# Side-chain changes in an antibody Fv against a bacterial monooxygenase

The target, a bacterial antibiotic biosynthesis monooxygenase: MAFALIARWVARDGEQEAVLAALGALAEPSRAEPGCLQWEAHRDLDDHRAFVLYERYRDREAYEAHLASAHFERYARGDALDRLERRERQMLEPLGL

The starting antibody Fv: VH: EVQLVQSGAEVKKPGASVKVSCKASGYTFTKYRLHWVRQAPGQGLEWIGYIYPYSGETTYRRKFQGRVTMTADTSTSTVYMELSSLRSEDTAVYYCARLPSQLQDGIYDSYWGQGTLVTVSS VL: DVQVTQSPSSLSASVGDRVTITCRSSQSLYSVNGKSQLSWYLHKPGKAPQLLIYEASTRASGVPDRFSGSGSGTDFTLTISSLQPEDFATYYCQQNLSIPWTFGQGTKVEIK

Predicted starting complex, target first:
């Protein structure tokens, strides 16, 4: 069953450009994953430290494969995640409308 | 079984430093952040900060910035917290802990060390 | 910084009583995942704190059914449905939505 999420990453003060760089490094490898159907990052227009990601995967197993990927380990878990003061994820079922 | 075993009690003079250790076992040390929390006599719990052993990255509460240093030794699965320029109000029981976190994927559990009493007196 | 405040500071109760402790946050703890990021801990002198509840209402592993958490946003409640002798302790709420993480000042539950 198709699986989507919205992620919100709020950088610690002064870390937002490093987080943006990490998101830039994540984009191509994430989109290249066999089970990744869509991966897009956005900056919040009202808070330059906040980033919003929309991600869509073939199923939950494909999302777990993304979390286990070398690029997620290197650029997110090993870098960007510790530059954040807040990280939120909302899991979504695509409605196909 | 997850265990966090801390070093023993310490007595220090004002202006000194203390280094408390926390040895982890029963899980993959590098996968979880370790937090430090203290409780002064008659007071509540106070979060100090954390270290992520995988990367060595640290985050400290502002009031401790400049006085606290956390390090991790992956070869011994041990985290250290050093607090410098000690004052009498730093007298507390210091705990290391794994805490629930949105930053980590996985099961939300909590594991705490036994606590280390640090006494600062002249 | 997000502050959390507990009420009452202390209470006296007997074994078998229903106990209610409240926690109020200075900002909403609601996360986009639909859950409020508030935890409850039990703490006894000479022992490490013990997690009881996370995400406002989810019991941690091994925690007895008599402990329940409720509330969302800014107002939260820990309920002990039938107080047992081992439940005389100090209870803390903690927000873990945004760094720095902060604890409430504690609620001491004493034997009447």
């Amino acid at each position: 069953m198709a699986f989507a999420l919205i992620a919100r990453w709020v950088a610690r003060d002064g870390e937002q450009e490093a987080v943006l760089a990490a998101l830039g490094a994540l984009a191509e490898p994430s989109r290249a994953e066999p089970g990744c159907l869509q991966w897009e990052a956005h900056r919040d227009l009202d808070d330059h430290r906040a980033f919003v990601l929309y991600e869509r995967y073939r199923d939950r197993e494909a999302y777990e494969a993304h979390l286990a990927s070398a690029h997620f380990e290197r650029y997110a878990r090993g870098d960007a995640l510790d530059r954040l003061e807040r990280r939120e994820r909302q899991m979504l079922e695509p409605l196909g409308l | 079984e997850v265990q966090l075993v801390q070093s023993g009690a310490e007595v220090k003079k004002p202006g000194a430093s203390v280094k408390v250790s926390c040895k982890a076992s029963g899980y993959t040390f590098t996968k979880y952040r370790l937090h430090w929390v203290r409780q002064a006599p008659g007071q509540g719990l106070e979060w100090i900060g954390y270290i992520y052993p995988y990367s060595g990255e640290t985050t400290y509460r502002r009031k401790f910035q400049g006085r606290v240093t956390m390090t991790a030794d992956t070869s011994t699965s041990t985290v250290y917290m050093e607090l410098s320029s000690l004052r009498s109000e730093d007298t507390a029981v210091y705990y290391c802990a794994r805490l629930p976190s949105q930053l980590q994927d996985g099961i939300y559990d909590s594991y705490w060390g036994q606590g280390t009493l640090v006494t600062v007196s002249s | 910084d997000v502050q959390v405040t507990q009420s009452p500071s202390s209470l006296s109760a007997s074994v078998g009583d229903r106990v209610t402790i409240t926690c109020r946050s200075s900002q909403s703890l609601y996360s986009v995942n639909g859950k409020s990021q508030l935890s409850w801990y039990l703490h006894k002198p000479g022992k490490a704190p013990q997690l009881l509840i996370y995400e406002a209402s989810t019991r941690a592993s091994g925690v007895p059914d008599r402990f329940s958490g409720s509330g969302s946003g800014t107002d939260f409640t820990l309920t002990i449905s039938s107080l047992q002798p081992e439940d005389f302790a100090t209870y803390y709420c903690q927000q873990n939505l945004s760094i720095p993480w902060t604890f409430g000042q504690g609620t001491k539950v004493e034997i009447k």

Antibody residues carry the prefix H: or L: for the heavy or light chain, and target residues have none. Numbering is sequential along each chain. Every structure and outcome here was computed, and none was measured.

The site spanned a helical stretch around E73 to R83 and the following strand, E85 to Q90, where acidic and basic residues alternate. In the starting design, CDR-H1 and CDR-H2 gathered around D82, while CDR-H3, CDR-L1 and CDR-L3 lay along the strand. Each design was compared with the parent sequence, meaning the best one up to that point.

## H:L103K

Predicted affinity fell with H:L103K, in CDR-H3. The leucine had hydrogen-bonded to R87 through its backbone, and the lysine variant could not be placed reliably. A positive charge may be unwelcome near R87 and R89, though no dependable contacts were available to show it.

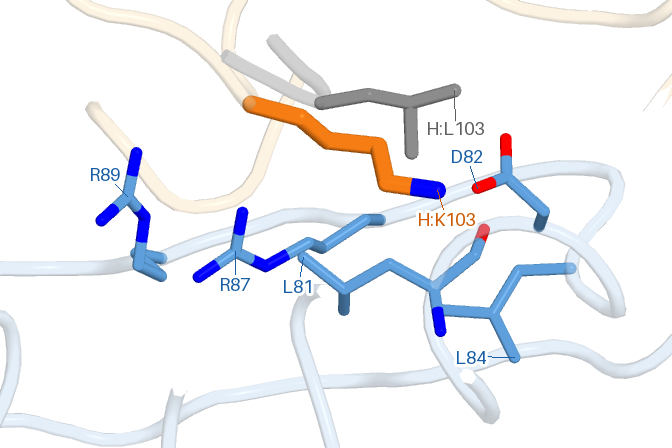
H:L103K overlaid on the parent pose near L84, R87 and R89, with the old side chain gray, the new one orange and target residues blue. Each close-up shows one of several predicted models, with close polar atoms joined by dashes; the text follows the consensus of the predictions, so the two can differ.

## L:S31Q

The calculation strongly disfavored L:S31Q, in CDR-L1. Serine had sat against E88 and hydrogen-bonded to it, whereas the glutamine variant had no trustworthy binding mode. Glutamine can also donate hydrogen bonds, so its extra length was the likelier problem.

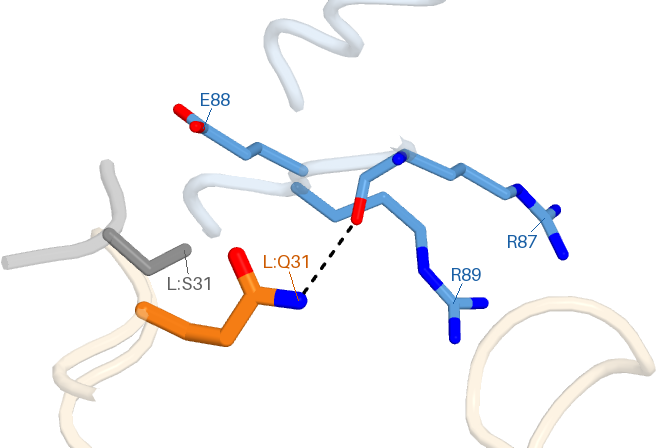
L:S31Q beside R87, E88 and R89.

## H:D105W

H:D105W, in CDR-H3, gave a far poorer predicted binder. The aspartate had rested against R89 in a salt bridge. With tryptophan the pose was uncertain, plausibly because a bulky neutral ring had replaced a complementary charge.

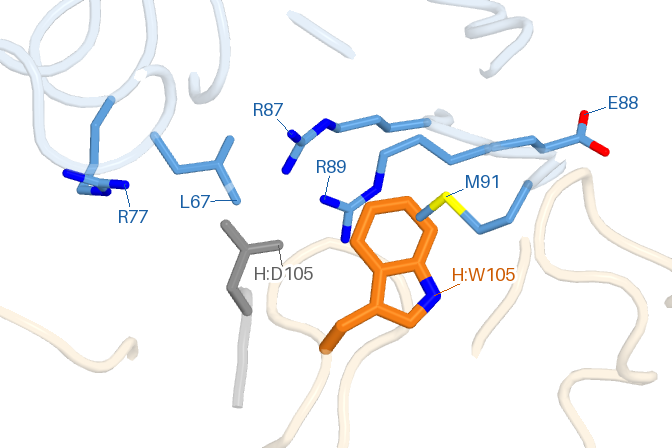
H:D105W overlaid on the parent pose near L67, R87 and R89.

## L:S31E

L:S31E was predicted to weaken binding greatly. It removed the serine that bonded to E88, and no convincing pose emerged. Repulsion from E88 may have contributed, but neutral glutamine had also fared badly, suggesting limited room here.

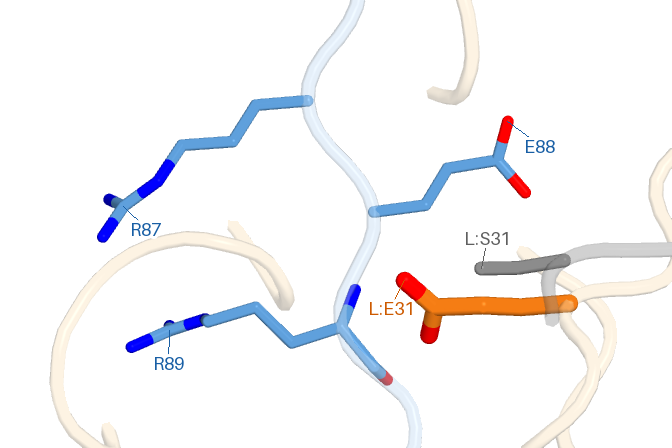
L:S31E overlaid on the parent pose beside R87, E88 and R89.

## H:Y52N

Predicted affinity rose with H:Y52N, in CDR-H2, and this design became the parent sequence. Tyrosine had simply leaned on R77 and D82. Asparagine stayed against D82 while hydrogen-bonding to it and to the backbone of R77. A compact amide apparently suited this polar patch of helix better than a large ring.

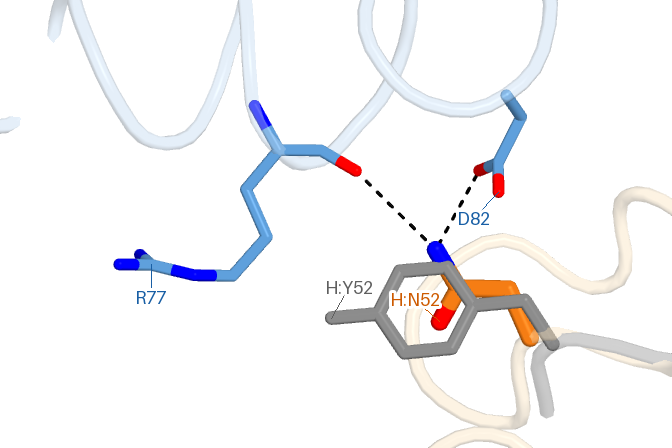
H:Y52N with R77 and D82.

## H:E57R/L:L97Y

Together, H:E57R/L:L97Y were predicted to strengthen binding greatly, and both were carried forward. In CDR-H2, glutamate had put a negative charge against D82. Arginine kept that contact and added a salt bridge to D79, although it came close to the positive R83.

In CDR-L3, leucine had touched R86 and E88. Tyrosine stayed on R86 and hydrogen-bonded to E88, while L:S31 lost its own bond to E88. Better charge matching and the new hydroxyl could both have helped, but neither change was tested alone.

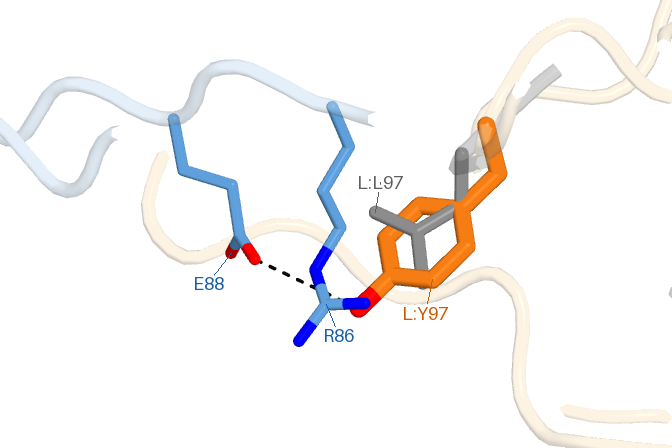
L:L97Y with R86 and E88.

## H:R33K/H:L103Y

The pair H:R33K/H:L103Y was predicted to be harmful. In CDR-H1, lysine preserved the salt bridge to D82 but lacked arginine's hydrogen bond to the R77 backbone. Tyrosine kept leucine's contacts and engaged R87 more closely, yet the H:D105 salt bridge to R87 and the L:Y97 bond to E88 disappeared. These losses may have outweighed the local gain.

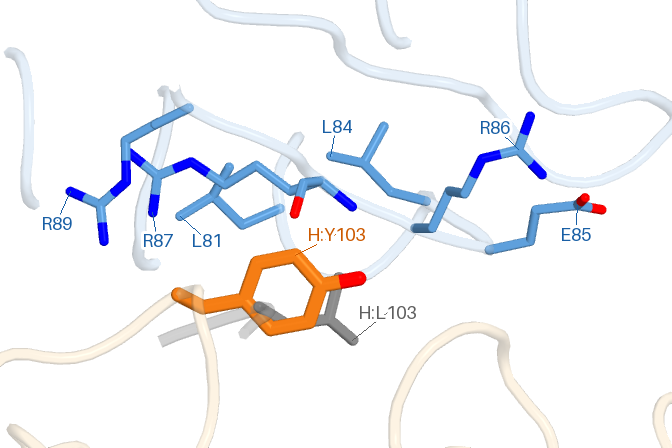
H:L103Y near L84, R86 and R87.

## L:S98G

L:S98G, in CDR-L3, left predicted affinity about the same, so the parent sequence kept serine. That residue had only grazed E85 and R86, and glycine grazed E85, so there was probably little to lose. Elsewhere, H:R57 switched its salt bridge from D79 to E15.

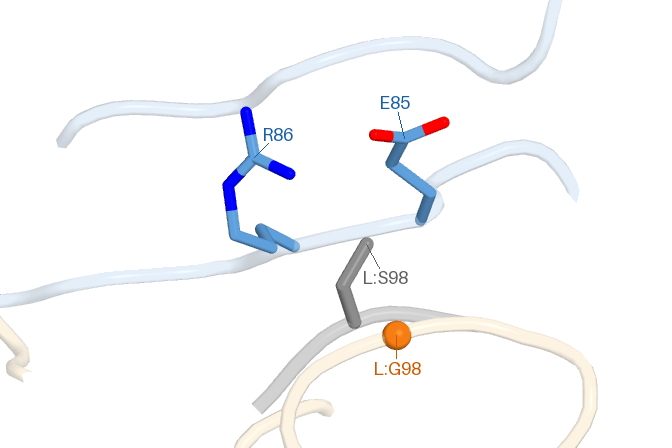
L:S98G next to E85 and R86.

## L:N33Y

The calculation favored L:N33Y, in CDR-L1, and it joined the parent sequence. Asparagine had scarcely reached R89. Tyrosine lay across I6, A7 and R8 on one strand and E88, R89 and Q90 on another, and its backbone hydrogen-bonded to E88. The broad ring probably helped by covering surface that asparagine had left open. H:R57 again moved to E15, a shift that had brought no evident benefit in the previous design.

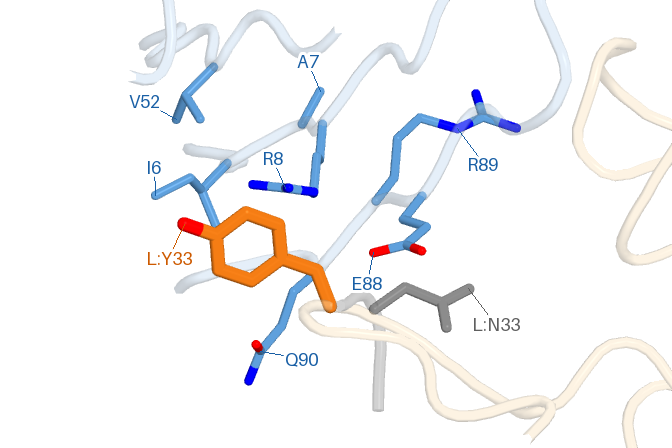
L:N33Y near I6, A7, R8 and E88 to Q90, with the old binder overlaid on the new pose.

## H:N52Y

Predicted affinity fell sharply with the reversion H:N52Y. Tyrosine touched R77 but made neither of asparagine's hydrogen bonds, to D82 and the R77 backbone. H:L103 also lost its packing against L84, R86 and R87. Asparagine was thus preferred in two different backgrounds, probably for its polar fit.

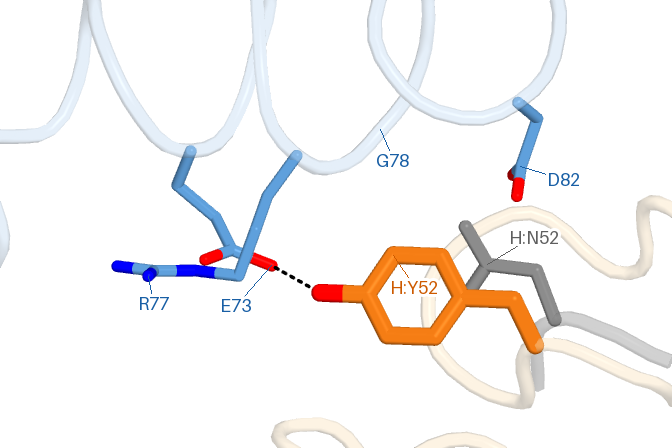
H:N52Y among E73, R77, G78 and D82.

## H:R33H

H:R33H was predicted to be harmless but no improvement, and arginine stayed. Histidine replaced the salt bridge to D82 with a hydrogen bond. This suggests that a polar partner for D82 could suffice here without a full positive charge.

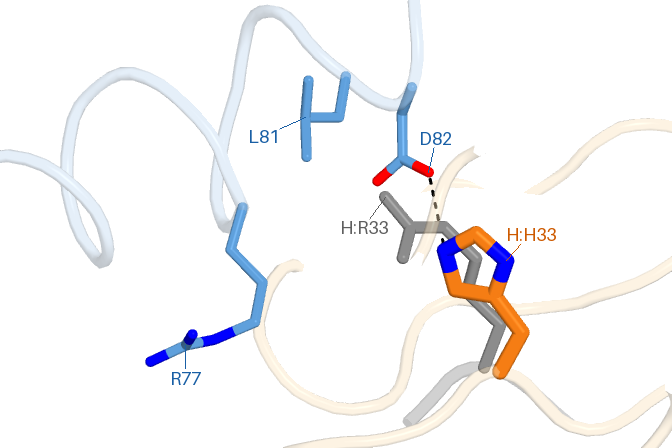
H:R33H with R77, L81 and D82.

## L:Y33N/L:Y97P

Combining L:Y33N/L:Y97P produced a poorer predicted binder. Asparagine gave up the tyrosine's broad contact across the strands and merely brushed R89. Proline made only glancing contact with E85 and R86, where L:Y97 had rested on R86. The result agreed with the earlier preference for L:Y33, leaving proline's share unclear.

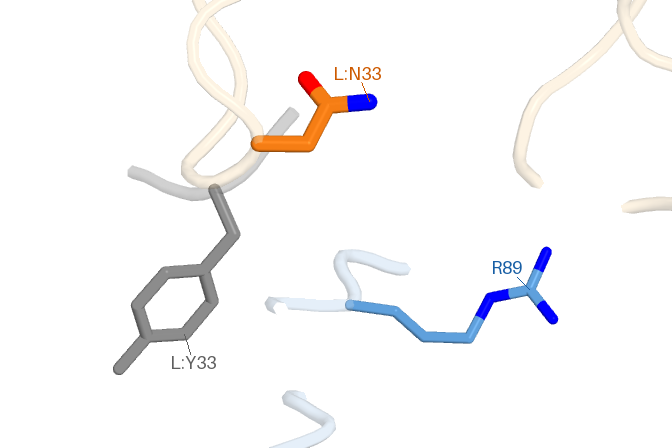
L:Y33N beside R89, with the old binder overlaid on the new pose.

## H:R57Y/H:Q104Y

H:R57Y/H:Q104Y was disfavored by the calculation. H:Y57 remained against D82 and hydrogen-bonded to R12. This removed arginine's positive charge from near R12 and R83, but also its salt bridge to E15. In CDR-H3, H:Q104 had made a backbone hydrogen bond to R89, whereas tyrosine hardly met R87 or R89. Bonds from L:S98 and L:I99 to E85 went too, so the cost may have been spread across the interface.

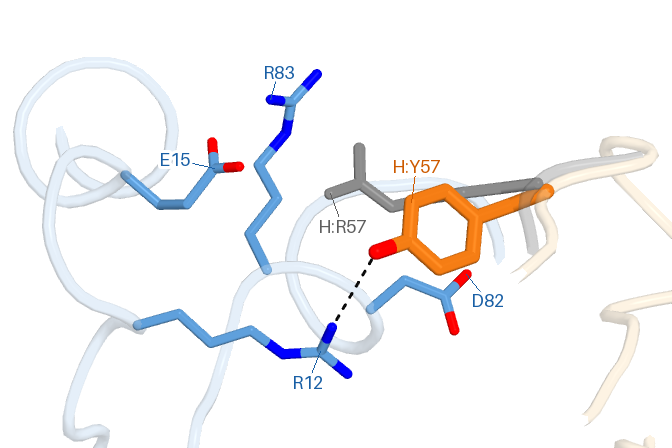
H:R57Y among R12, E15, D82 and R83.

## H:D105L/L:Y33M

A large fall in predicted affinity followed H:D105L/L:Y33M. Leucine kept aspartate's contact with L67 and reached F72, but could not replace its salt bridges to R87 and R89. Methionine still covered I6, A7 and R8 while losing E88, R89 and Q90. Both changes gave up contacts on the same strand, and either could have driven the fall.

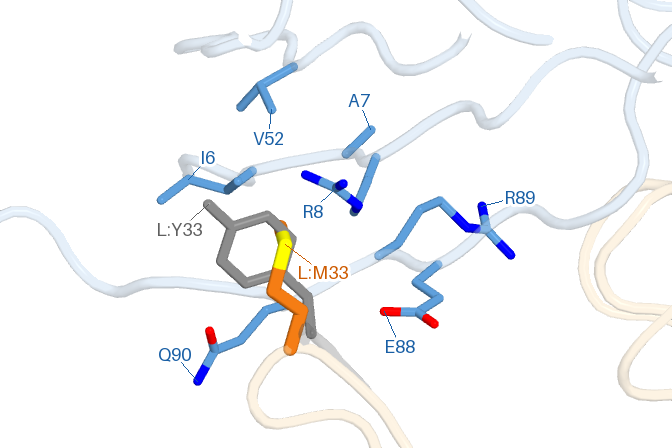
L:Y33M near I6, A7, R8 and E88 to Q90.

## H:R33E

The charge reversal H:R33E was predicted to weaken binding. Arginine had paired with D82, while glutamate found no lasting contact with the target. Since histidine had been tolerated, the likely trouble was replacing a hydrogen-bond donor with an acid that D82 would repel.

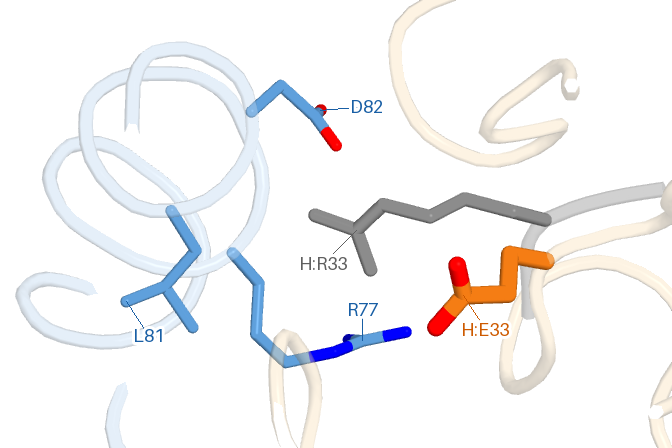
H:R33E with R77, L81 and D82.

## H:Q102L/L:Y97L

The design carrying H:Q102L/L:Y97L was a much poorer predicted binder. In CDR-H3, glutamine had lain against R86 and R87 and hydrogen-bonded to the R87 backbone. Leucine, whose side chain cannot do that, touched R87 and E88 and bonded to R87 through its own backbone. Its neighbors also loosened, with H:L103 losing packing and H:Q104 its bond to R89. L:L97 contacted R86 as tyrosine had. The contacts hint at a disturbed CDR-H3, but the two changes were not separated.

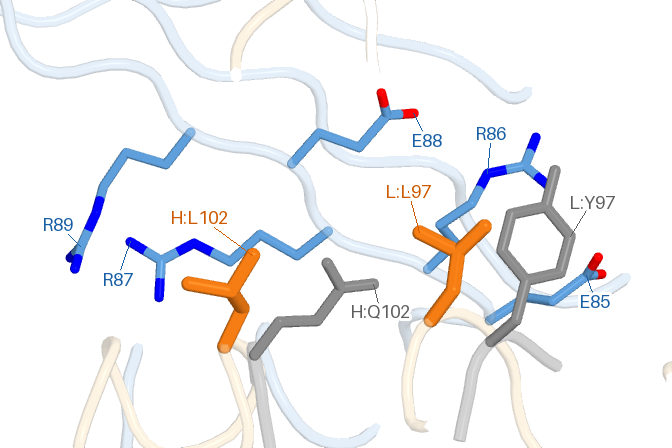
H:Q102L/L:Y97L along E85 to R89.

## H:N52T/H:T59Q

Predicted affinity fell with H:N52T/H:T59Q, both in CDR-H2. H:T52 retained asparagine's contacts with D82 but missed the R77 backbone. H:Q59 only skimmed R12, to which threonine had hydrogen-bonded, and H:Y50 lost its bond to D82. Side-chain length and shape seem to have mattered as well as polarity, though neither change can be singled out.

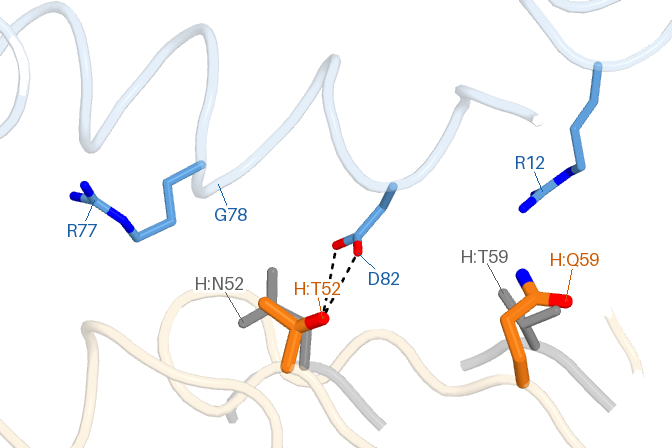
H:N52T/H:T59Q with R12, R77, G78 and D82.

## The best design and what the target favors

The best design combined H:Y52N/H:E57R/L:N33Y/L:L97Y. It was a far better predicted binder than the start, with a confidently modelled interface.

Its sequence: VH: EVQLVQSGAEVKKPGASVKVSCKASGYTFTKYRLHWVRQAPGQGLEWIGYINPYSGRTTYRRKFQGRVTMTADTSTSTVYMELSSLRSEDTAVYYCARLPSQLQDGIYDSYWGQGTLVTVSS VL: DVQVTQSPSSLSASVGDRVTITCRSSQSLYSVYGKSQLSWYLHKPGKAPQLLIYEASTRASGVPDRFSGSGSGTDFTLTISSLQPEDFATYYCQQNYSIPWTFGQGTKVEIK

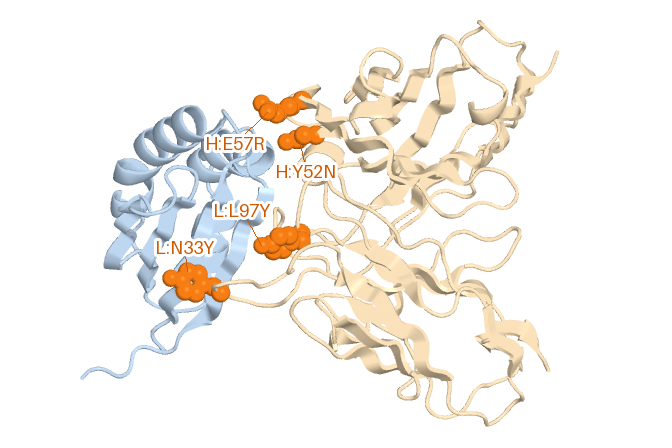
The final complex, with the target pale blue, the binder pale orange and side chains that differ from the start as orange spheres.

On the helical side, the predictions favored surrounding D82 with hydrogen-bond donors and positive charge, supplied by H:R33, H:Y50, H:N52 and H:R57. The clearest preference was for the compact H:N52, which also reached the R77 backbone. Histidine could stand in for H:R33, while H:Y50 and H:T59 bonded to R12.

Along the strand, they favored a small polar residue at L:31, a broad aromatic ring at L:33 and an acid at H:105 facing R87 and R89. H:L103, H:Q104, L:V32 and L:I99 added packing or backbone hydrogen bonds. H:Q102 and L:Y97 also belonged to the favored arrangement, although their support, like that for H:R57 and H:T59, came only from paired changes.

The predictions argued against longer side chains at L:31, tyrosine at H:52, an acid at H:33, lysine at H:103 and hydrophobic replacements for H:D105. Added bulk was favored where it covered open surface, as at L:33, and tended to be disfavored where it displaced a salt bridge or a well-placed hydrogen bond.